Mutations in a nanobody modelled against an Acidobacteriota DRBM domain-containing protein

The nanobody covered a patch of strands and neighbouring loops on the target, a DRBM domain-containing protein from Acidobacteriota. This surface mixed aromatic and aliphatic side chains with charged ones. Every structure, gain and loss described here was a computational estimate, and none was measured.

Target sequence: MKPVDYSLERRELAGWPVTIETYKLDEVYHCTIANVDPGARIARADGATREEAEQQAIAKATRYLQQTRRFSTR

Starting nanobody sequence: QVQLQESGGGLVQAGGSLRLSCAASGSTDSIRRRGWYRQAPGKEREFVAAIYWNGDTYYADSVKGRFTISRDNAKNTVYLQMNSLKPEDTAVYYCAVSLFDYPDWAYWGQGTQVTVSS

In silico complex, binder last:
Amino acid sequence: MKPVDYSLERRELAGWPVTIETYKLDEVYHCTIANVDPGARIARADGATREEAEQQAIAKATRYLQQTRRFSTR
Amino acid sequence: QVQLQESGGGLVQAGGSLRLSCAASGSTDSIRRRGWYRQAPGKEREFVAAIYWNGDTYYADSVKGRFTISRDNAKNTVYLQMNSLKPEDTAVYYCAVSLFDYPDWAYWGQGTQVTVSS
């Protein structure tokens, strides 16, 4: 299967470097946010539009990273 | 389903170089990204490098400037060129792939040992 409208961006969320990867399969946009180091998935969301998928995934990732930050020193 | 076969590990003196290979077979059209991780004894597995669908690459700070990830799409193979090796690079190196319909790392290789002597 081939994605359409593929994008990949490195950004900082809640003090952590992440990748924001978005693409369309069929009629659905998928956005996956991963921690660059160690490259593990933090959040995923789908949407009818790129903005919807990205906004939802960013909100989930931000919530998770803020919670992890409270309990993690490394 | 994807199968991964690593090769290229071995023993090398500090300052030396090695090139790791990871050949993928099976449903390789579904591969979204390819990566390398490593695990030293008594430590957690750590990210080394990744190459994404669009060809963009990312590296852990500890290897940046010394390691290069690349791919040969015709051979369904990803490589890790490791230069200026240090004893701290000693670990089992694992390749992994992610798929378009599964957000996490879906398949992992068996690992190849890299040992850097001082």

Residues were numbered sequentially along each chain, without an antibody numbering scheme. The target's strands presented Leu8, Arg10, Thr19, Glu21, Tyr23 and Arg44, and its loops presented Pro3, Tyr6, Val36 to Gly39, and Arg41. Of the nanobody's three binding loops, CDR1 reached Glu21 and Tyr23, CDR2 lay over Tyr6 and Leu8, and CDR3 spanned Pro3, Tyr23 and Arg41. Each candidate carried mutations in the nanobody and was compared with the working design, the best one up to that point.

In candidate 1, when it came to tryptophan 53 to methionine and proline 103 to glutamine, predicted binding got much worse. Trp53 had rested on target Pro3 and Tyr6, and Pro103 on target Arg41 and Arg44. The candidate could not be placed reliably. Both mutations traded a ring for a flexible chain, and either could have been responsible.

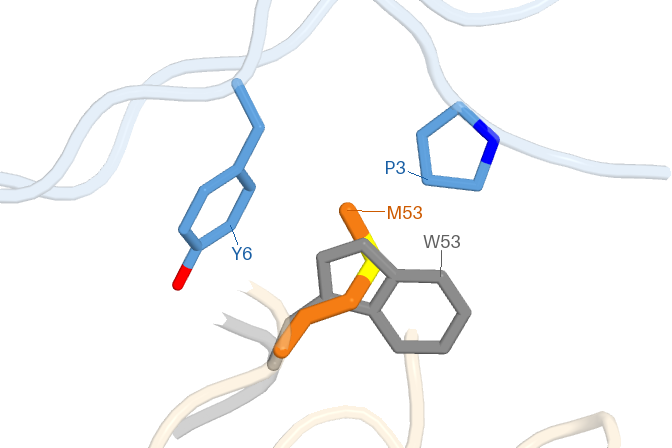
Tryptophan 53 to methionine near target Pro3 and Tyr6, with the old side chain gray, the new one orange and target residues blue. Here and below, any dashes link polar atoms that lie close in one sampled model; the discussion ignores those that don't recur across predictions.

For candidate 2, with tyrosine 58 to tryptophan, phenylalanine 100 to tyrosine and tryptophan 105 to threonine, predicted binding was lower. Tyr58 had covered target Leu8, Arg10, Thr19 and Val36, Phe100 had packed against target Pro3 and Tyr23, and Trp105 had grazed target Gly39. The enlarged side chains may have fitted poorly, but the binding geometry was too uncertain to tell.

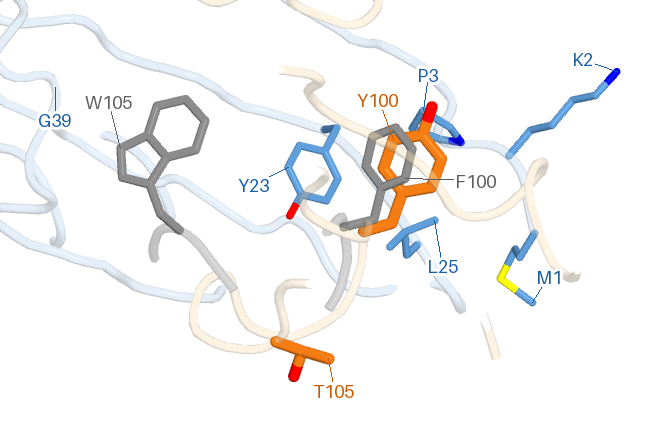
Phenylalanine 100 to tyrosine and tryptophan 105 to threonine, with target Pro3, Tyr23, Leu25 and Gly39.

In candidate 3, arginine 32 to lysine, tyrosine 52 to aspartate and proline 103 to alanine greatly weakened predicted binding. Arg32 had formed a salt bridge with target Glu21, Tyr52 had lain against target Leu8 and Glu21, and Pro103 had met the target arginines. No dependable complex emerged. Aspartate could have been repelled by Glu21, although its effect was not isolated.

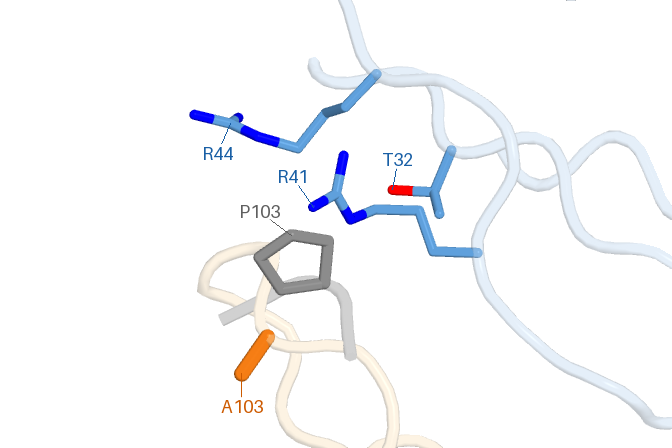
Proline 103 to alanine, overlaid on the earlier design's pose, near target Arg41 and Arg44.

Once phenylalanine 100 to leucine was made in candidate 4, the modelled interaction was undermined. Leucine kept the packing on target Pro3 and Tyr23 and the backbone hydrogen bond to Tyr23, and it also reached target Leu25. The contacts therefore did not explain the loss. A flat aromatic ring probably fitted this site better than a branched chain.

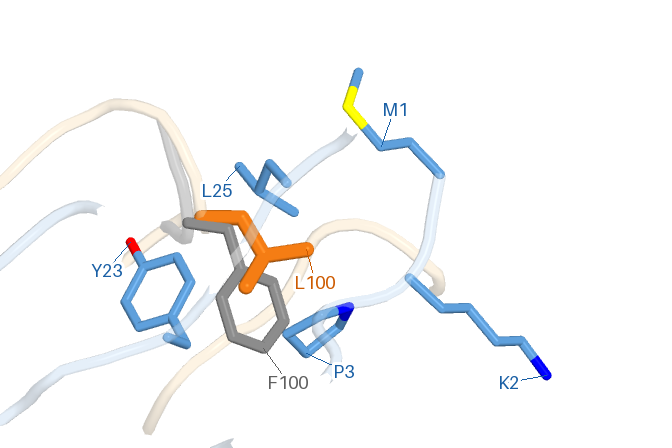
Phenylalanine 100 to leucine among target Pro3, Tyr23 and Leu25.

Under tyrosine 58 to arginine and proline 103 to glycine, in candidate 5, predicted affinity went down sharply. Tyr58 had packed beside target Arg10, where another positive charge might be unwelcome. Glycine removed the ring that had met target Arg41 and Arg44, and may have loosened CDR3. Without a trustworthy placement, both explanations remained tentative.

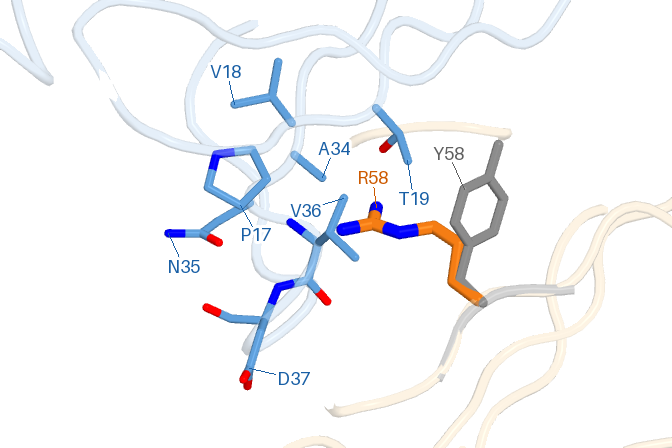
Tyrosine 58 to arginine, overlaid on the earlier design's pose, near target Thr19, Asn35 and Val36.

In candidate 6, tryptophan 53 to tyrosine, aspartate 56 to glutamate and tyrosine 58 to phenylalanine seemed to help predicted binding. All kept their target partners: Pro3 and Tyr6 for position 53, Leu8 for position 56, and Leu8, Arg10, Thr19 and Val36 for position 58. These conservative mutations may have refined the fit, but the contacts singled out none of them. All three entered the working design.

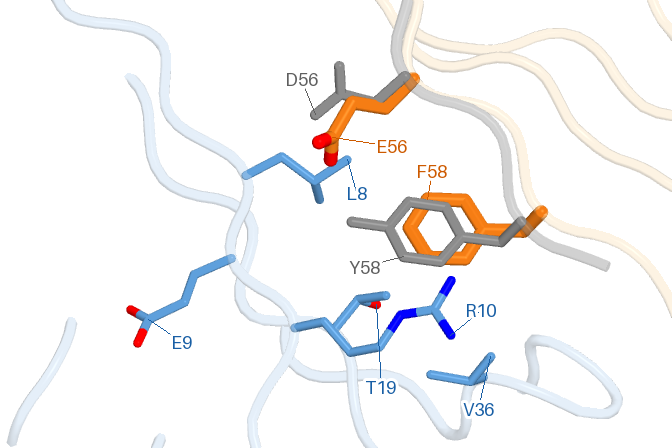
Tyrosine 58 to phenylalanine and aspartate 56 to glutamate, with target Leu8, Arg10, Thr19 and Val36.

When it came to candidate 7, with arginine 33 to phenylalanine and alanine 106 to lysine, modelled binding got much worse. Arg33 had only brushed target Gly39, and Ala106 had made no lasting contact. The new arrangement was unresolved, and those sparse contacts gave no reason for so large a loss.

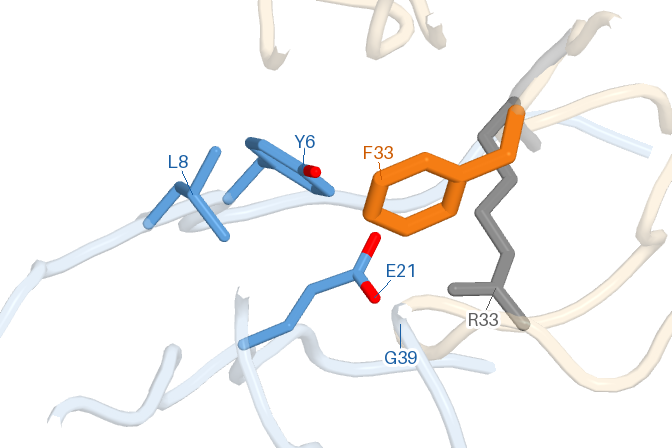
Arginine 33 to phenylalanine, overlaid on the earlier design's pose, with target Tyr6, Leu8, Glu21 and Gly39.

For arginine 33 to phenylalanine alone, in candidate 8, predicted binding was far lower. The nanobody again lacked a reliable placement, so this mutation was sufficient for a large loss. Arg33 had scarcely met target Gly39, but its charge may have complemented nearby target Glu21, or a rigid ring may have crowded the interface.

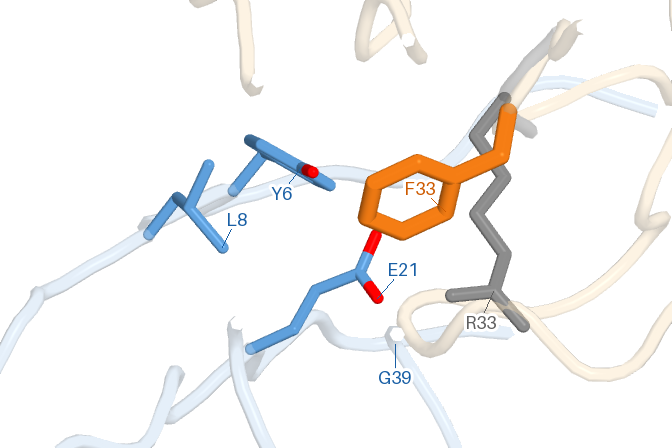
The single mutation arginine 33 to phenylalanine, overlaid on the earlier design's pose, near target Glu21 and Gly39.

In candidate 9, arginine 33 to asparagine, tyrosine 53 to histidine and proline 103 to arginine weakened predicted binding. Asn33 gained a hydrogen bond to target Glu21, but His53 kept target Tyr6 while losing Pro3. Arg103 gave up the packing on target Arg41 and only skimmed Arg44, possibly through charge repulsion. New contacts elsewhere with target Asp37 and Pro38 evidently did not compensate.

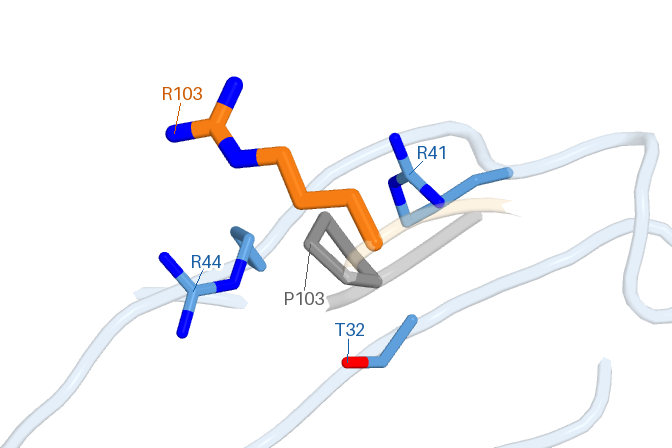
Proline 103 to arginine beside target Arg41 and Arg44.

Once asparagine 54 to tyrosine and phenylalanine 58 to glutamine were made in candidate 10, the modelled interaction was strengthened. Position 54 stayed against target Tyr6. Gln58 gave up packing on target Leu8, Arg10 and Thr19, kept Val36, and formed hydrogen bonds to Arg10 and the backbone of Asn35 and Val36. An amide, which both donates and accepts hydrogen bonds, plausibly suited these polar groups. Nanobody Arg33 also engaged target Glu21 and Pro38. Both mutations were carried forward.

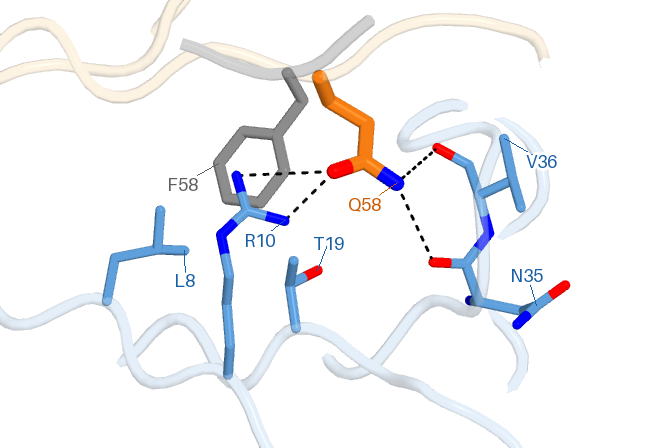
Phenylalanine 58 to glutamine, with target Leu8, Arg10, Thr19, Asn35 and Val36.

Under threonine 57 to glutamate, phenylalanine 100 to methionine and aspartate 101 to phenylalanine, in candidate 11, computed affinity went down steeply. The backbone of Thr57 had bonded to target Arg10, Phe100 had sat among target Pro3, Tyr6 and Tyr23, and Asp101 had grazed target Leu25. No convincing complex was obtained. Losing the ring at position 100 may have contributed, as it appeared to with leucine.

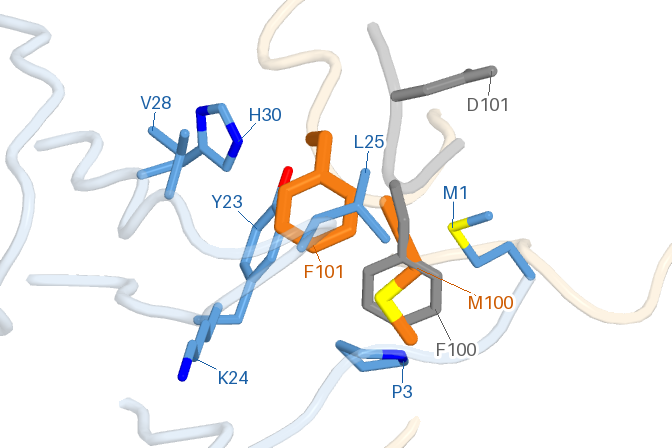
Phenylalanine 100 to methionine and aspartate 101 to phenylalanine, overlaid on the earlier design's pose, near target Pro3, Tyr23 and Leu25.

In candidate 12, phenylalanine 100 to tyrosine and proline 103 to asparagine seemed to hurt predicted binding severely. Phe100 had contacted target Pro3, Tyr6 and Tyr23, and Pro103 had contacted target Arg44. The new geometry was uncertain. Either a hydroxyl in a largely nonpolar site or a less constrained CDR3 could have accounted for the loss.

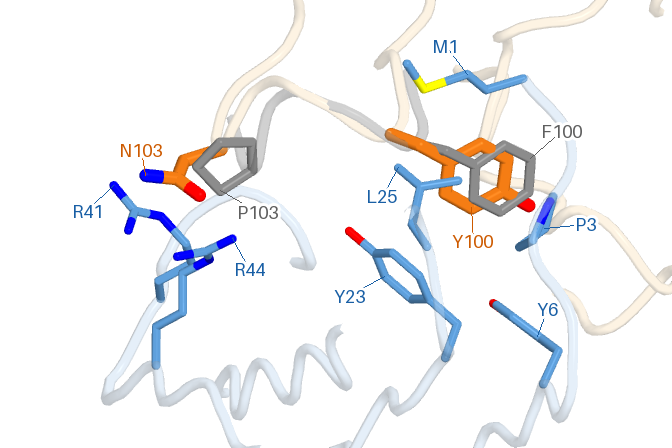
Phenylalanine 100 to tyrosine and proline 103 to asparagine, with target Pro3, Tyr6, Tyr23, Arg41 and Arg44.

When it came to alanine 106 to lysine alone, in candidate 13, predicted binding got worse. Neither side chain made sustained contact with the target. However, nanobody Arg33 lost its salt bridge to target Glu21, and Gln58 lost its hydrogen bond to target Arg10. This suggested an indirect effect, perhaps through the shape of CDR3.

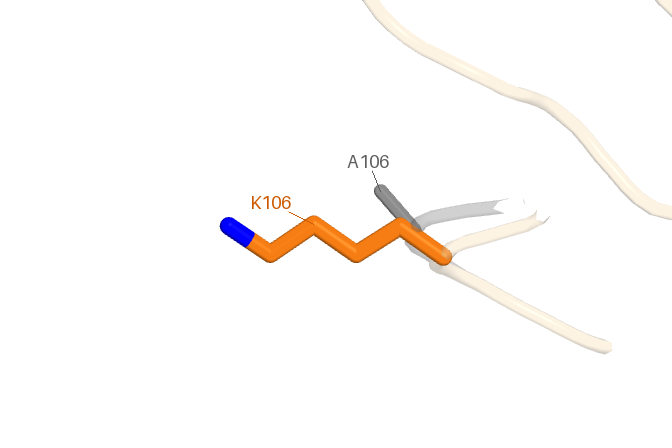
Alanine 106 to lysine, with no target residue close enough to be drawn.

For tyrosine 54 to asparagine, in candidate 14, predicted binding was higher. The restored asparagine still lay against target Tyr6, and nanobody Phe100 gained target Leu25, although Arg33 and Tyr52 lost contacts with target Glu21. The contacts did not clearly explain the gain. This candidate became the working design. It differed from candidate 6 only by Gln58, which identified glutamine as the useful mutation in candidate 10.

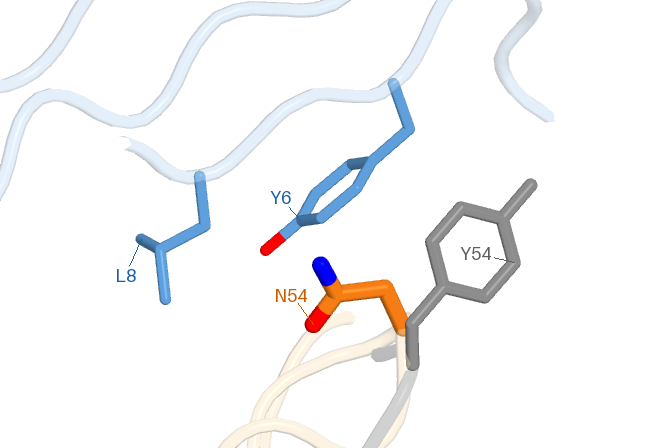
Tyrosine 54 to asparagine near target Tyr6 and Leu8.

In candidate 15, serine 30 to tyrosine, phenylalanine 100 to tryptophan and aspartate 104 to threonine greatly weakened predicted binding. Tyr30 made closer contact with target Met1, and Trp100 kept all of phenylalanine's partners. Thr104 could not preserve aspartate's salt bridge to target Arg41, and nanobody Pro103 left target Arg44. Loss of the charge pair was a plausible cause, though it was not tested alone.

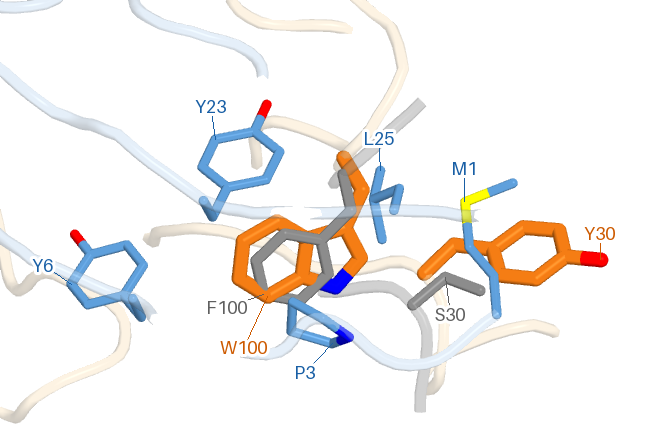
Phenylalanine 100 to tryptophan and serine 30 to tyrosine, with target Met1, Pro3, Tyr6, Tyr23 and Leu25.

Once tyrosine 52 to isoleucine and asparagine 54 to tyrosine were made in candidate 16, the modelled interaction was badly undermined. Tyr52 had bridged target Leu8 and Pro38, and Asn54 had lain against target Tyr6. No clear binding mode remained. Tyr54 alone had been less favorable but had still allowed a defined complex, so losing the ring at position 52 probably added to the damage.

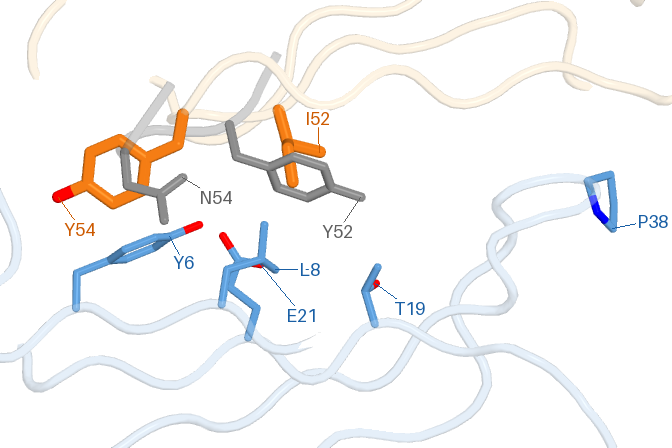
Tyrosine 52 to isoleucine and asparagine 54 to tyrosine, with target Tyr6, Leu8, Glu21 and Pro38.

Under asparagine 54 to glycine and glutamine 58 to phenylalanine, in candidate 17, predicted affinity went down substantially. Gly54 hardly reached target Tyr6. Phe58 recovered the broad packing on target Leu8, Arg10 and Thr19 but lost the hydrogen bonds to Arg10 and Val36, while nanobody Arg33 left target Pro38. The result agreed with the preference for glutamine, although glycine may have shared the responsibility.

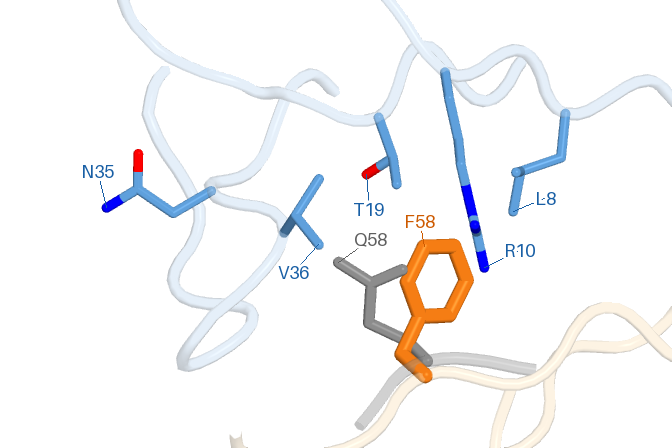
Glutamine 58 to phenylalanine, with target Leu8, Arg10, Thr19, Asn35 and Val36.

Candidate 14 was the best design overall, with a confidently modelled interface and predicted binding far better than at the start. Its net mutations, all in CDR2, were tryptophan 53 to tyrosine, aspartate 56 to glutamate and tyrosine 58 to glutamine.

Final nanobody sequence: QVQLQESGGGLVQAGGSLRLSCAASGSTDSIRRRGWYRQAPGKEREFVAAIYYNGETQYADSVKGRFTISRDNAKNTVYLQMNSLKPEDTAVYYCAVSLFDYPDWAYWGQGTQVTVSS

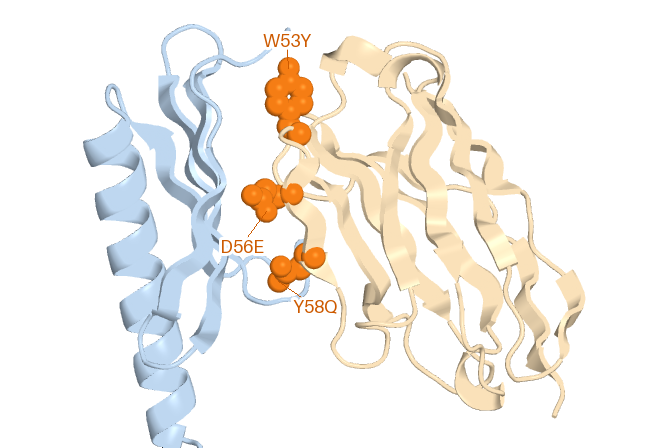
The final complex, with the target pale blue, the nanobody pale orange and the side chains that differ from the start as orange spheres.

The predictions favored aromatic rings against the target's nonpolar patches: Phe100 among Pro3, Tyr6, Tyr23 and Leu25, Tyr53 on Pro3 and Tyr6, and Tyr52 between Leu8 and Pro38. They favored amides at two nanobody positions, with Gln58 bonding to target Arg10 and the Val36 backbone, and Asn54 beside target Tyr6. Opposite charges paired nanobody Arg32 with target Glu21, Glu56 with target Arg10, and Asp104 with target Arg41. Nanobody Arg33 and the framework residues Tyr37 and Phe47 held the target loop from Val36 to Gly39.

Single mutations argued against phenylalanine at nanobody position 33, tyrosine at 54, leucine at 100 and lysine at 106. On weaker evidence from combined mutations, the predictions also favored keeping Tyr52, Pro103 and Asp104, and avoiding added positive charge opposite the target's arginines.